A histidine on one of the target's helices is the landmark of this site, with an alanine and a leucine a turn away and arginines nearby. The target is the cytotoxic translational repressor of a toxin-antitoxin stability system from Actinomycetes.

Target sequence: MKYPPATRVDHEKFCLTEQWTRRKTSTGKTGTQHHNYELGLPDGRVLLTRISHPINREDYGVALWNHILRGQLEVTNEDFWNCVKSKILPDRGFAQKDVANAIPSDVVNILVNKFHVAEQEVRRITAIEAVTLMSNLFAEEISKRTDNSGQ

The starting design, a 66-residue minibinder: MNFYPEGEEYDKLRKIAYFVFYDYKYRGLFKDPDEAFRYLEKILEGYDDEEYDFAMELLDHYLENN

Predicted structure:
């Protein structure tokens, strides 16, 4: 092995540096919950990685760490450590146009899970269209709750 | 790391992790350890985070020592 396995601290630092989105349960409770991170990719997939609580300096085992790199983060060891140590964001080989149009994972989650928009429909629109759709749906919801003040 | 050897759910998780390892090592059902971990992750979808970590770390332990 050319690189040692990362610690849980390193794992979280990677997620924070690449600006993965932290997920909480619907209740919003804290404490013993794991740190769950998501990253929306330009091809519409959402990566998920989980980091044990408490975040500590224990190394991952080699086999598990290799799986996390390939199966969850989809980066090489070199890209991981360049990100953690030098803040060089990983390049997963997406075309620049696709990167510029990626829909933020929070927007995808809201459209699909809160507003029940079909995942296929979300994949067919641009990021600007998705944010606009989300904003319109929120505005409609707010209008229904507060619209009666003038009438 | 603290283990819970006496809980029935943890006894089940030990068996699951071992059988995923066994399927990889002795039955050749997975091309590489990544496929074994992916399979274990699917089995664990109904388990809480501590149970997930326990099983994943236990599979790692089996792979590293065999």
């Amino acid at each position: 092995m050319k690189y040692p396995p990362a610690t849980r601290v390193d794992h979280e630092k990677f997620c924070l540096t690449e600006q993965w989105t932290r997920r909480k349960t619907s209740t919003g409770k804290t404490g013993t919950q794991h740190h769950n991170y998501e990253l929306g990719l330009p091809d519409g997939r959402v990566l998920l990685t989980r980091i044990s609580h408490p975040i500590n300096r224990e190394d991952y085992g080699v086999a598990l760490w290799n799986h996390i790199l390939r199966g969850q983060l989809e980066v090489t060891n070199e890209d991981f450590w360049n990100c953690v140590k030098s803040k060089i964001l990983p390049d997963r080989g997406f075309a620049q146009k696709d990167v510029a149009n990626a829909i933020p994972s929070d927007v995808v989650n809201i459209l699909v899970n809160k507003f029940h928009v079909a995942e296929q429909e979300v994949r067919r629109i641009t990021a600007i269209e998705a944010v606009t759709l989300m904003s319109n749906l929120f505005a409609e919801e707010i209008s229904k709750r507060t619209d009666n003040s003038g009438q | 790391m603290n283990f819970y050897p006496e809980g029935e759910e943890y006894d089940k998780l030990r068996k699951i992790a071992y059988f995923v390892f066994y399927d990889y090592k002795y039955r050749g059902l997975f091309k590489d350890p990544d496929e074994a971990f992916r399979y274990l992750e699917k089995i664990l979808e109904g388990y809480d985070d501590e149970e997930y970590d326990f099983a994943m770390e236990l599979l790692d332990h089996y792979l590293e020592n065999n």

All structures here are predicted, and effects on binding are judged from their computed interface scores rather than measured.

At the start, binder helix 2 meets target H67 through D34, F37 and E41. Binder helix 3 runs from D49, beside target H34, to D60 and E64, which hydrogen-bond to the backbone around target A63.

## Trial 1: D34Y+R38S

D34Y+R38S is predicted to bind more weakly than the start, which remains the reference, the best design so far. In the reference, binder D34 hydrogen-bonds to target H67, while R38 only grazes target H67, R70 and G71. The variant has no reliable pose, and the effects of the two mutations cannot be separated.

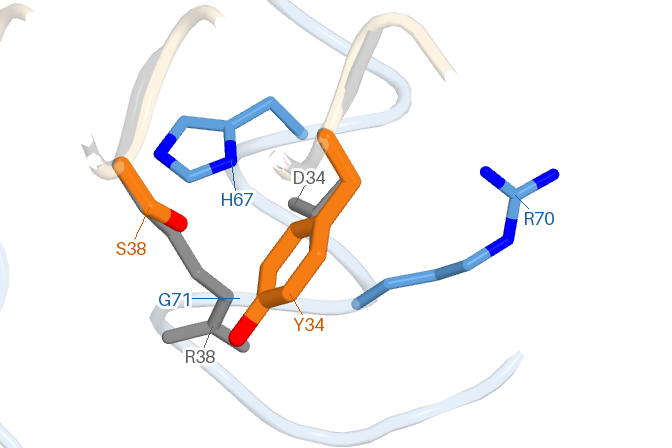
D34Y+R38S laid onto the earlier pose near target H67, R70 and G71, with old side chains gray, new ones orange and target residues blue. In every panel, a dashed line is a polar contact in that particular model; only those that persist from model to model count as bonds in the text.

## Trial 2: F37V

F37V is a large predicted loss. Binder F37 rests against target A63, L64 and H67, and with valine the complex cannot be modelled with confidence. The short, branched side chain probably cannot cover the patch that the ring spans.

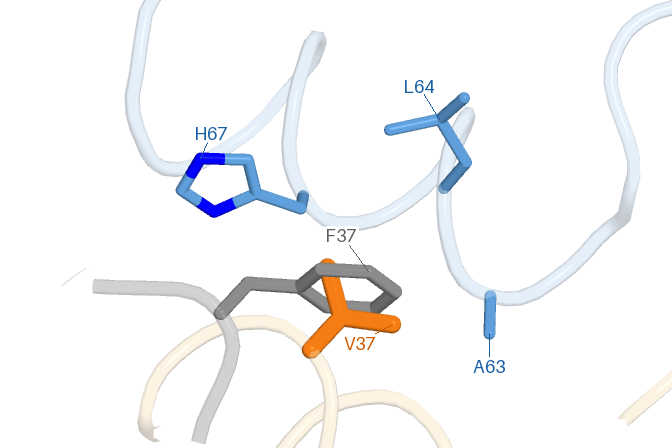
F37V beside target A63, L64 and H67.

## Trial 3: E41Q

E41Q is predicted to bind much more tightly and becomes the reference. Binder E41 lies against target H67 and hydrogen-bonds to it and to Q72, whereas Q41 keeps only the bond to H67.

Helix 3 also adjusts. Binder E57 trades its salt bridge with target R8 for a hydrogen bond to the G61 backbone and contact with L64. Binder D60 gains packing on target A63, and D53 loses its bond to target H34. Removing a charge may make position 41 cheaper to bury and help helix 3 settle.

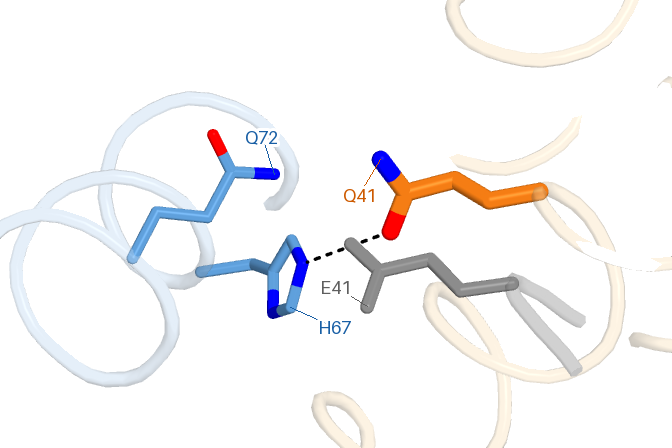
E41Q with target H67 and Q72.

## Trial 4: E57Q+D60V

E57Q+D60V is inferior to the new reference by the score. Binder E57 hydrogen-bonds to the target backbone at G61, and D60 does so at V62, A63 and L64. Their replacements keep only contact with target L64. The pose shifts, drawing binder F37 and L63 off target A63 and bringing the backbone of binder L44 and Y47 to target R50.

A carboxylate suits the exposed backbone amides at the start of a helix, so losing that cap is a plausible cause, though neither mutation is isolated.

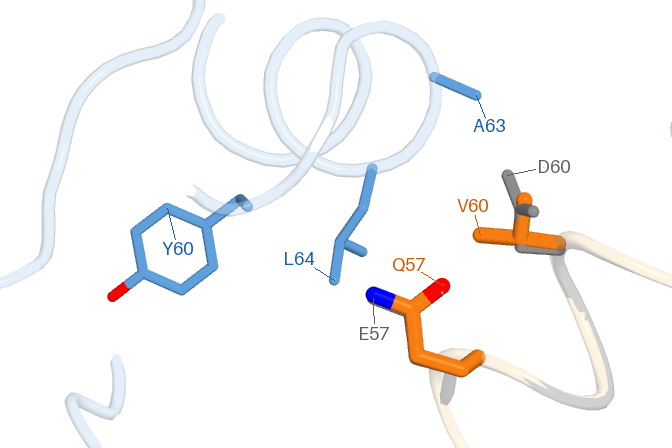
E57Q+D60V near target Y60, A63 and L64, with the old binder laid onto the new pose.

## Trial 5: D49Y

D49Y is predicted to be severely damaging. In the reference, binder D49 nestles into the target loop from G31 to H34, hydrogen-bonding to its backbone and to H34, and forms a salt bridge with target R50. No dependable pose emerges for tyrosine, which removes the charge and may be too bulky here.

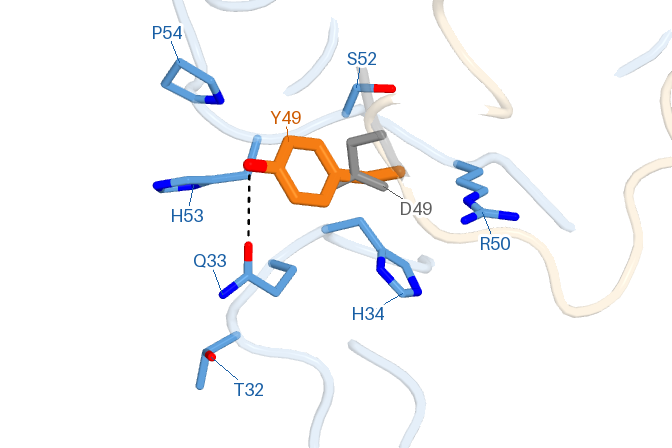
D49Y among target T32, Q33, H34 and R50.

## Trial 6: D49Y+E64R

D49Y+E64R makes a far poorer predicted binder. Binder Y49 now lies against target T32, S52, H53 and P54, without the aspartate's hydrogen bonds or salt bridge. Binder R64 merely brushes target V62 and A63, where E64 packs and bonds to the A63 backbone. Because D49Y alone is already a large predicted loss, the cost of E64R is unclear.

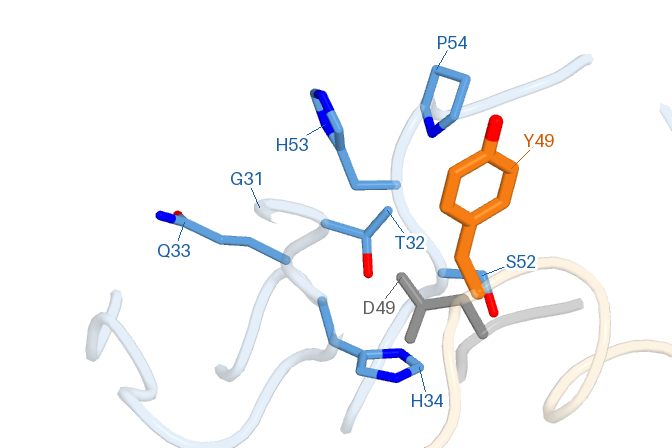
D49Y with target T32, H34, S52, H53 and P54.

## Trial 7: D34Y

D34Y alone is predicted to bind much more weakly. In this reference, binder D34 touches target H67 and R70, with a hydrogen bond to the first and a salt bridge to the second. The variant cannot be placed reliably, perhaps because a large neutral ring cannot reproduce that pairing.

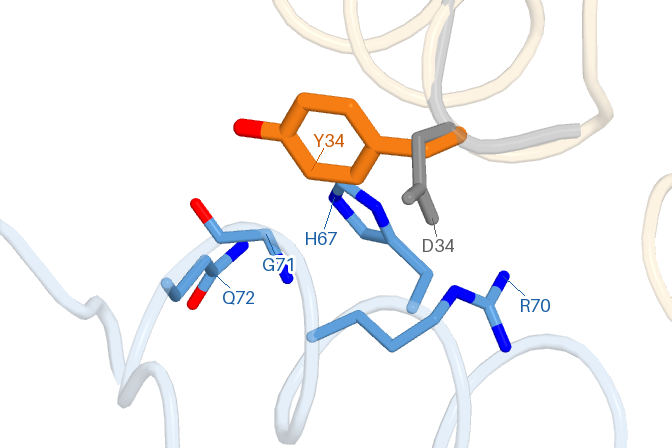
D34Y laid onto the earlier pose beside target H67, R70, G71 and Q72.

## Trial 8: F37V

F37V, now in the Q41 background, is again far inferior by the score. The ring that covers target A63, L64 and H67 is gone, and the pose is uncertain. The predicted gain from E41Q evidently does not compensate.

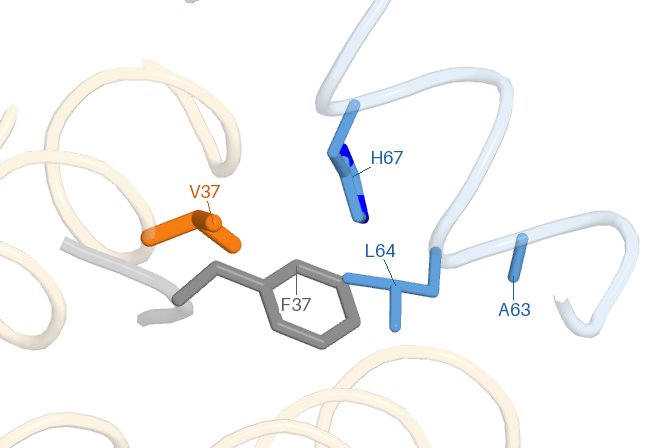
F37V against target A63, L64 and H67.

## Trial 9: D34E

D34E brings a large predicted loss. Glutamate keeps the charge and adds just one methylene, yet yields no trustworthy pose. This suggests that engaging target H67 and R70 together depends on aspartate's short reach, and that charge alone is insufficient.

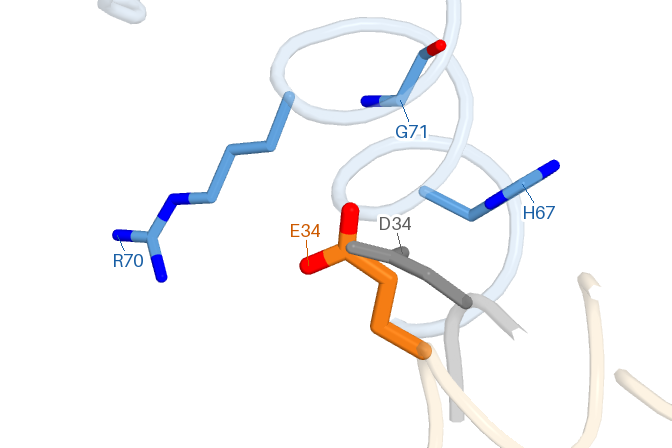
D34E near target H67, R70 and G71.

## Trial 10: F37M

With F37M, the design is a much poorer predicted binder. Methionine is hydrophobic and fairly large, but the model finds no settled pose for the variant. The surface formed by target A63, L64 and H67 may prefer a flat, rigid ring to a flexible chain.

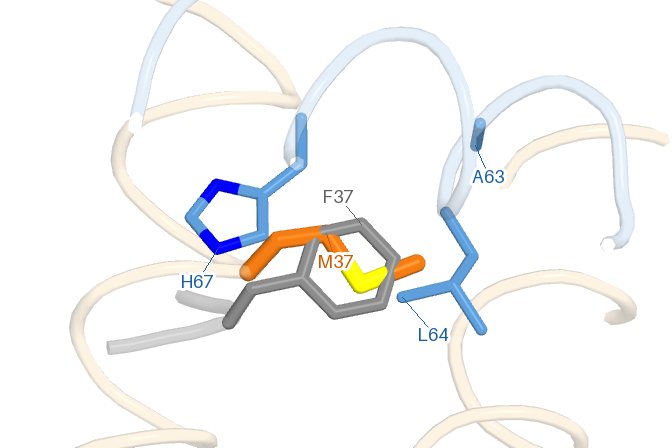
F37M facing target A63, L64 and H67.

## Trial 11: Q41K+D60Y

Q41K+D60Y is predicted to be highly damaging. It replaces both a hydrogen-bond partner of target H67 and the aspartate that caps the target backbone from V62 to L64, leaving no credible pose. Either the added positive charge or the bulky ring could be responsible, or both.

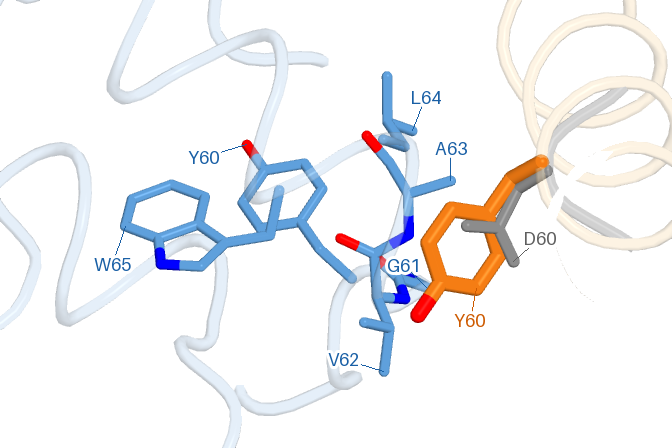
Binder D60Y laid onto the earlier pose near target G61, V62, A63 and L64.

## Trial 12: F19E+E51Y

F19E+E51Y is predicted to be advantageous, and both mutations join E41Q in the reference. Neither binder position, 19 in helix 1 or 51 in helix 3, contacts the target steadily before or after. Elsewhere, binder D48 gains contact with target T32, and D49 loses its bond to the target H34 backbone. These contacts do not explain the gain, and neither mutation can be credited alone.

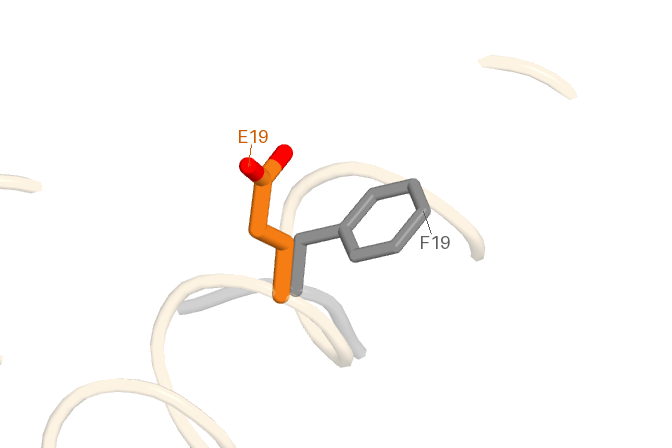
F19E, with no target residue close enough to be drawn.

## Trial 13: D48L

D48L is predicted to be tolerated, scoring about level with the reference, which keeps D48. This binder loop residue loses its contact with target T32, while D49 regains its bond to the target H34 backbone. The T32 contact seems dispensable, or the two changes may offset each other.

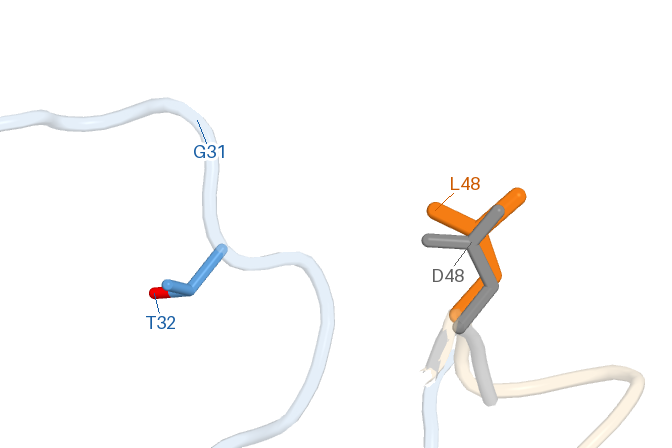
D48L beside target G31 and T32.

## Trial 14: D49N+L63Y

D49N+L63Y is far inferior by the score. Binder N49 still reaches target S52 and the H53 backbone and adds a bond to the Q33 backbone. However, it loses target H34 and holds R50 by a hydrogen bond instead of a salt bridge. Binder Y63 sits on target A63 as leucine does. The lost charge is the likelier cause, though the pair leaves this unproven.

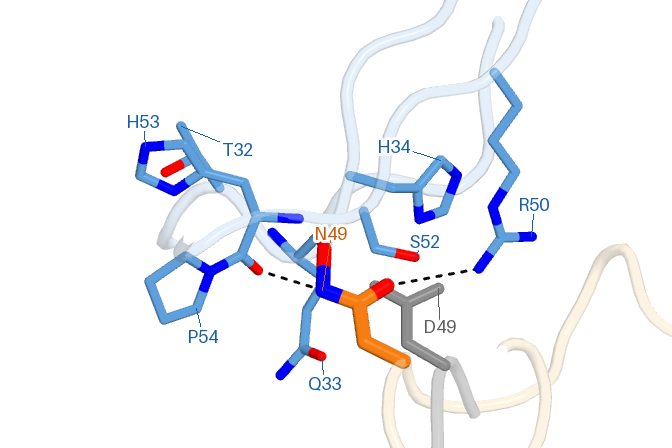
D49N among target Q33, H34, R50, S52 and H53.

## Trial 15: D49G

D49G is predicted to bind far more weakly. Glycine only skims target Q33, R50 and S52, giving up the aspartate's hydrogen bonds and salt bridge. New links from the binder Y47 backbone to target R50, and from binder E57 to target R8, apparently cannot replace them.

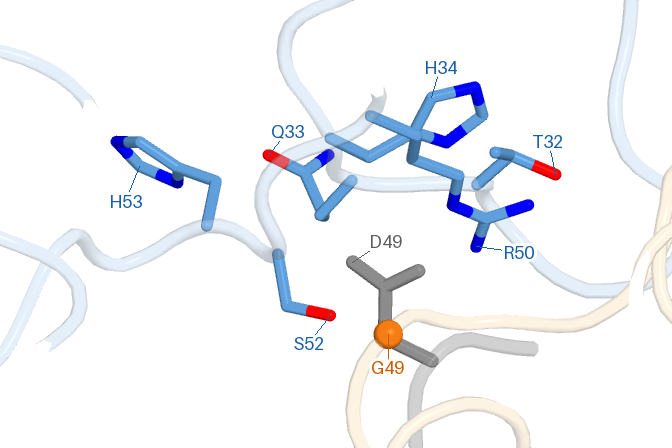
D49G near target Q33, H34, R50 and S52.

## Trial 16: F37L

A large predicted loss follows F37L. As with valine and methionine, the binder cannot be docked convincingly. Hydrophobicity alone therefore seems insufficient against target A63, L64 and H67, and the aromatic face probably matters.

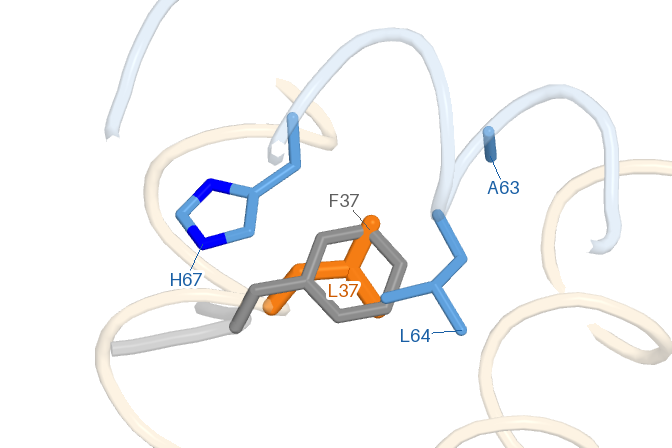
F37L next to target A63, L64 and H67.

## Trial 17: E57Y

E57Y gives a poorer predicted binder. Tyrosine preserves the contact with target L64 but drops the hydrogen bond to the G61 backbone, as glutamine does in trial 4. That bond may account for the preference for glutamate. Farther off, binder D48 leaves target T32 and D49 recovers its bond to the target H34 backbone.

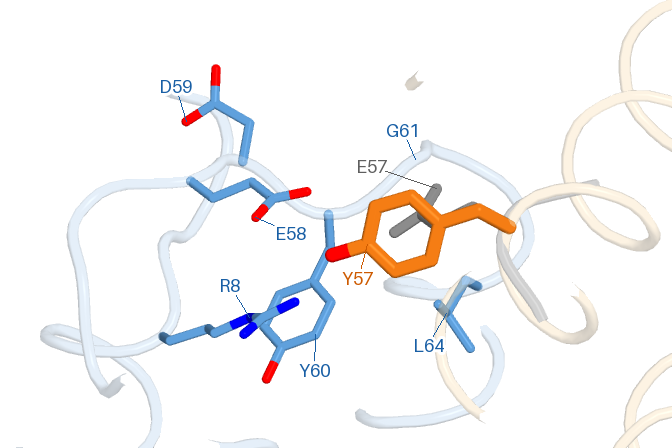
E57Y with target R8, G61 and L64.

## Trial 18: D49Q

D49Q is predicted to be strongly damaging. Binder Q49 touches target H34 and H53 and bonds to the backbone of H35 and I51, but the salt bridge with R50 is gone. Binder D53 also loses its salt bridge with target R8, among other rearrangements. Every replacement tried at position 49 is uncharged, which suggests that new hydrogen bonds cannot stand in for the carboxylate.

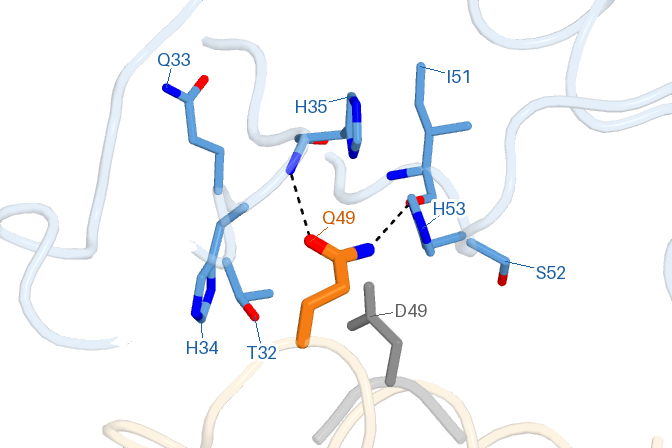
D49Q among target H34, H35, I51 and H53.

## The best design and what the target favors

The best design is that of trial 12, carrying F19E+E41Q+E51Y. It is predicted to bind much more tightly than the start, and its interface is modelled with confidence.

Final sequence: MNFYPEGEEYDKLRKIAYEVFYDYKYRGLFKDPDEAFRYLQKILEGYDDEYYDFAMELLDHYLENN

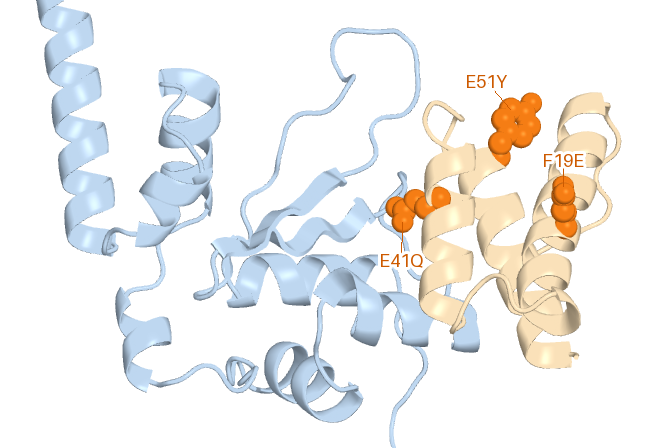
The final complex, with the target pale blue, the binder pale orange and the side chains of F19E+E41Q+E51Y as orange spheres.

The predictions favor three binder anchors: phenylalanine at 37 across target A63, L64 and H67; aspartate at 34 for target H67 and R70; and aspartate at 49 for target H34 and R50. They prefer neutral glutamine to glutamate at binder position 41, although it makes no steady contact in the final model.

Along helix 3, they favor acidic side chains facing the target backbone from G61 to L64. The evidence is direct for binder E57, while D60 and E64 change only in paired mutations. Binder Y52, M56 and L63 add packing whose individual worth is untested, position 48 accepts leucine, and E19 with Y51 is favored as a pair for reasons that remain unclear.

The predictions disfavor aliphatic replacements for the ring at 37, longer or bulkier side chains at 34, neutral residues at 49, and exchanging bonds to the target backbone for packing alone.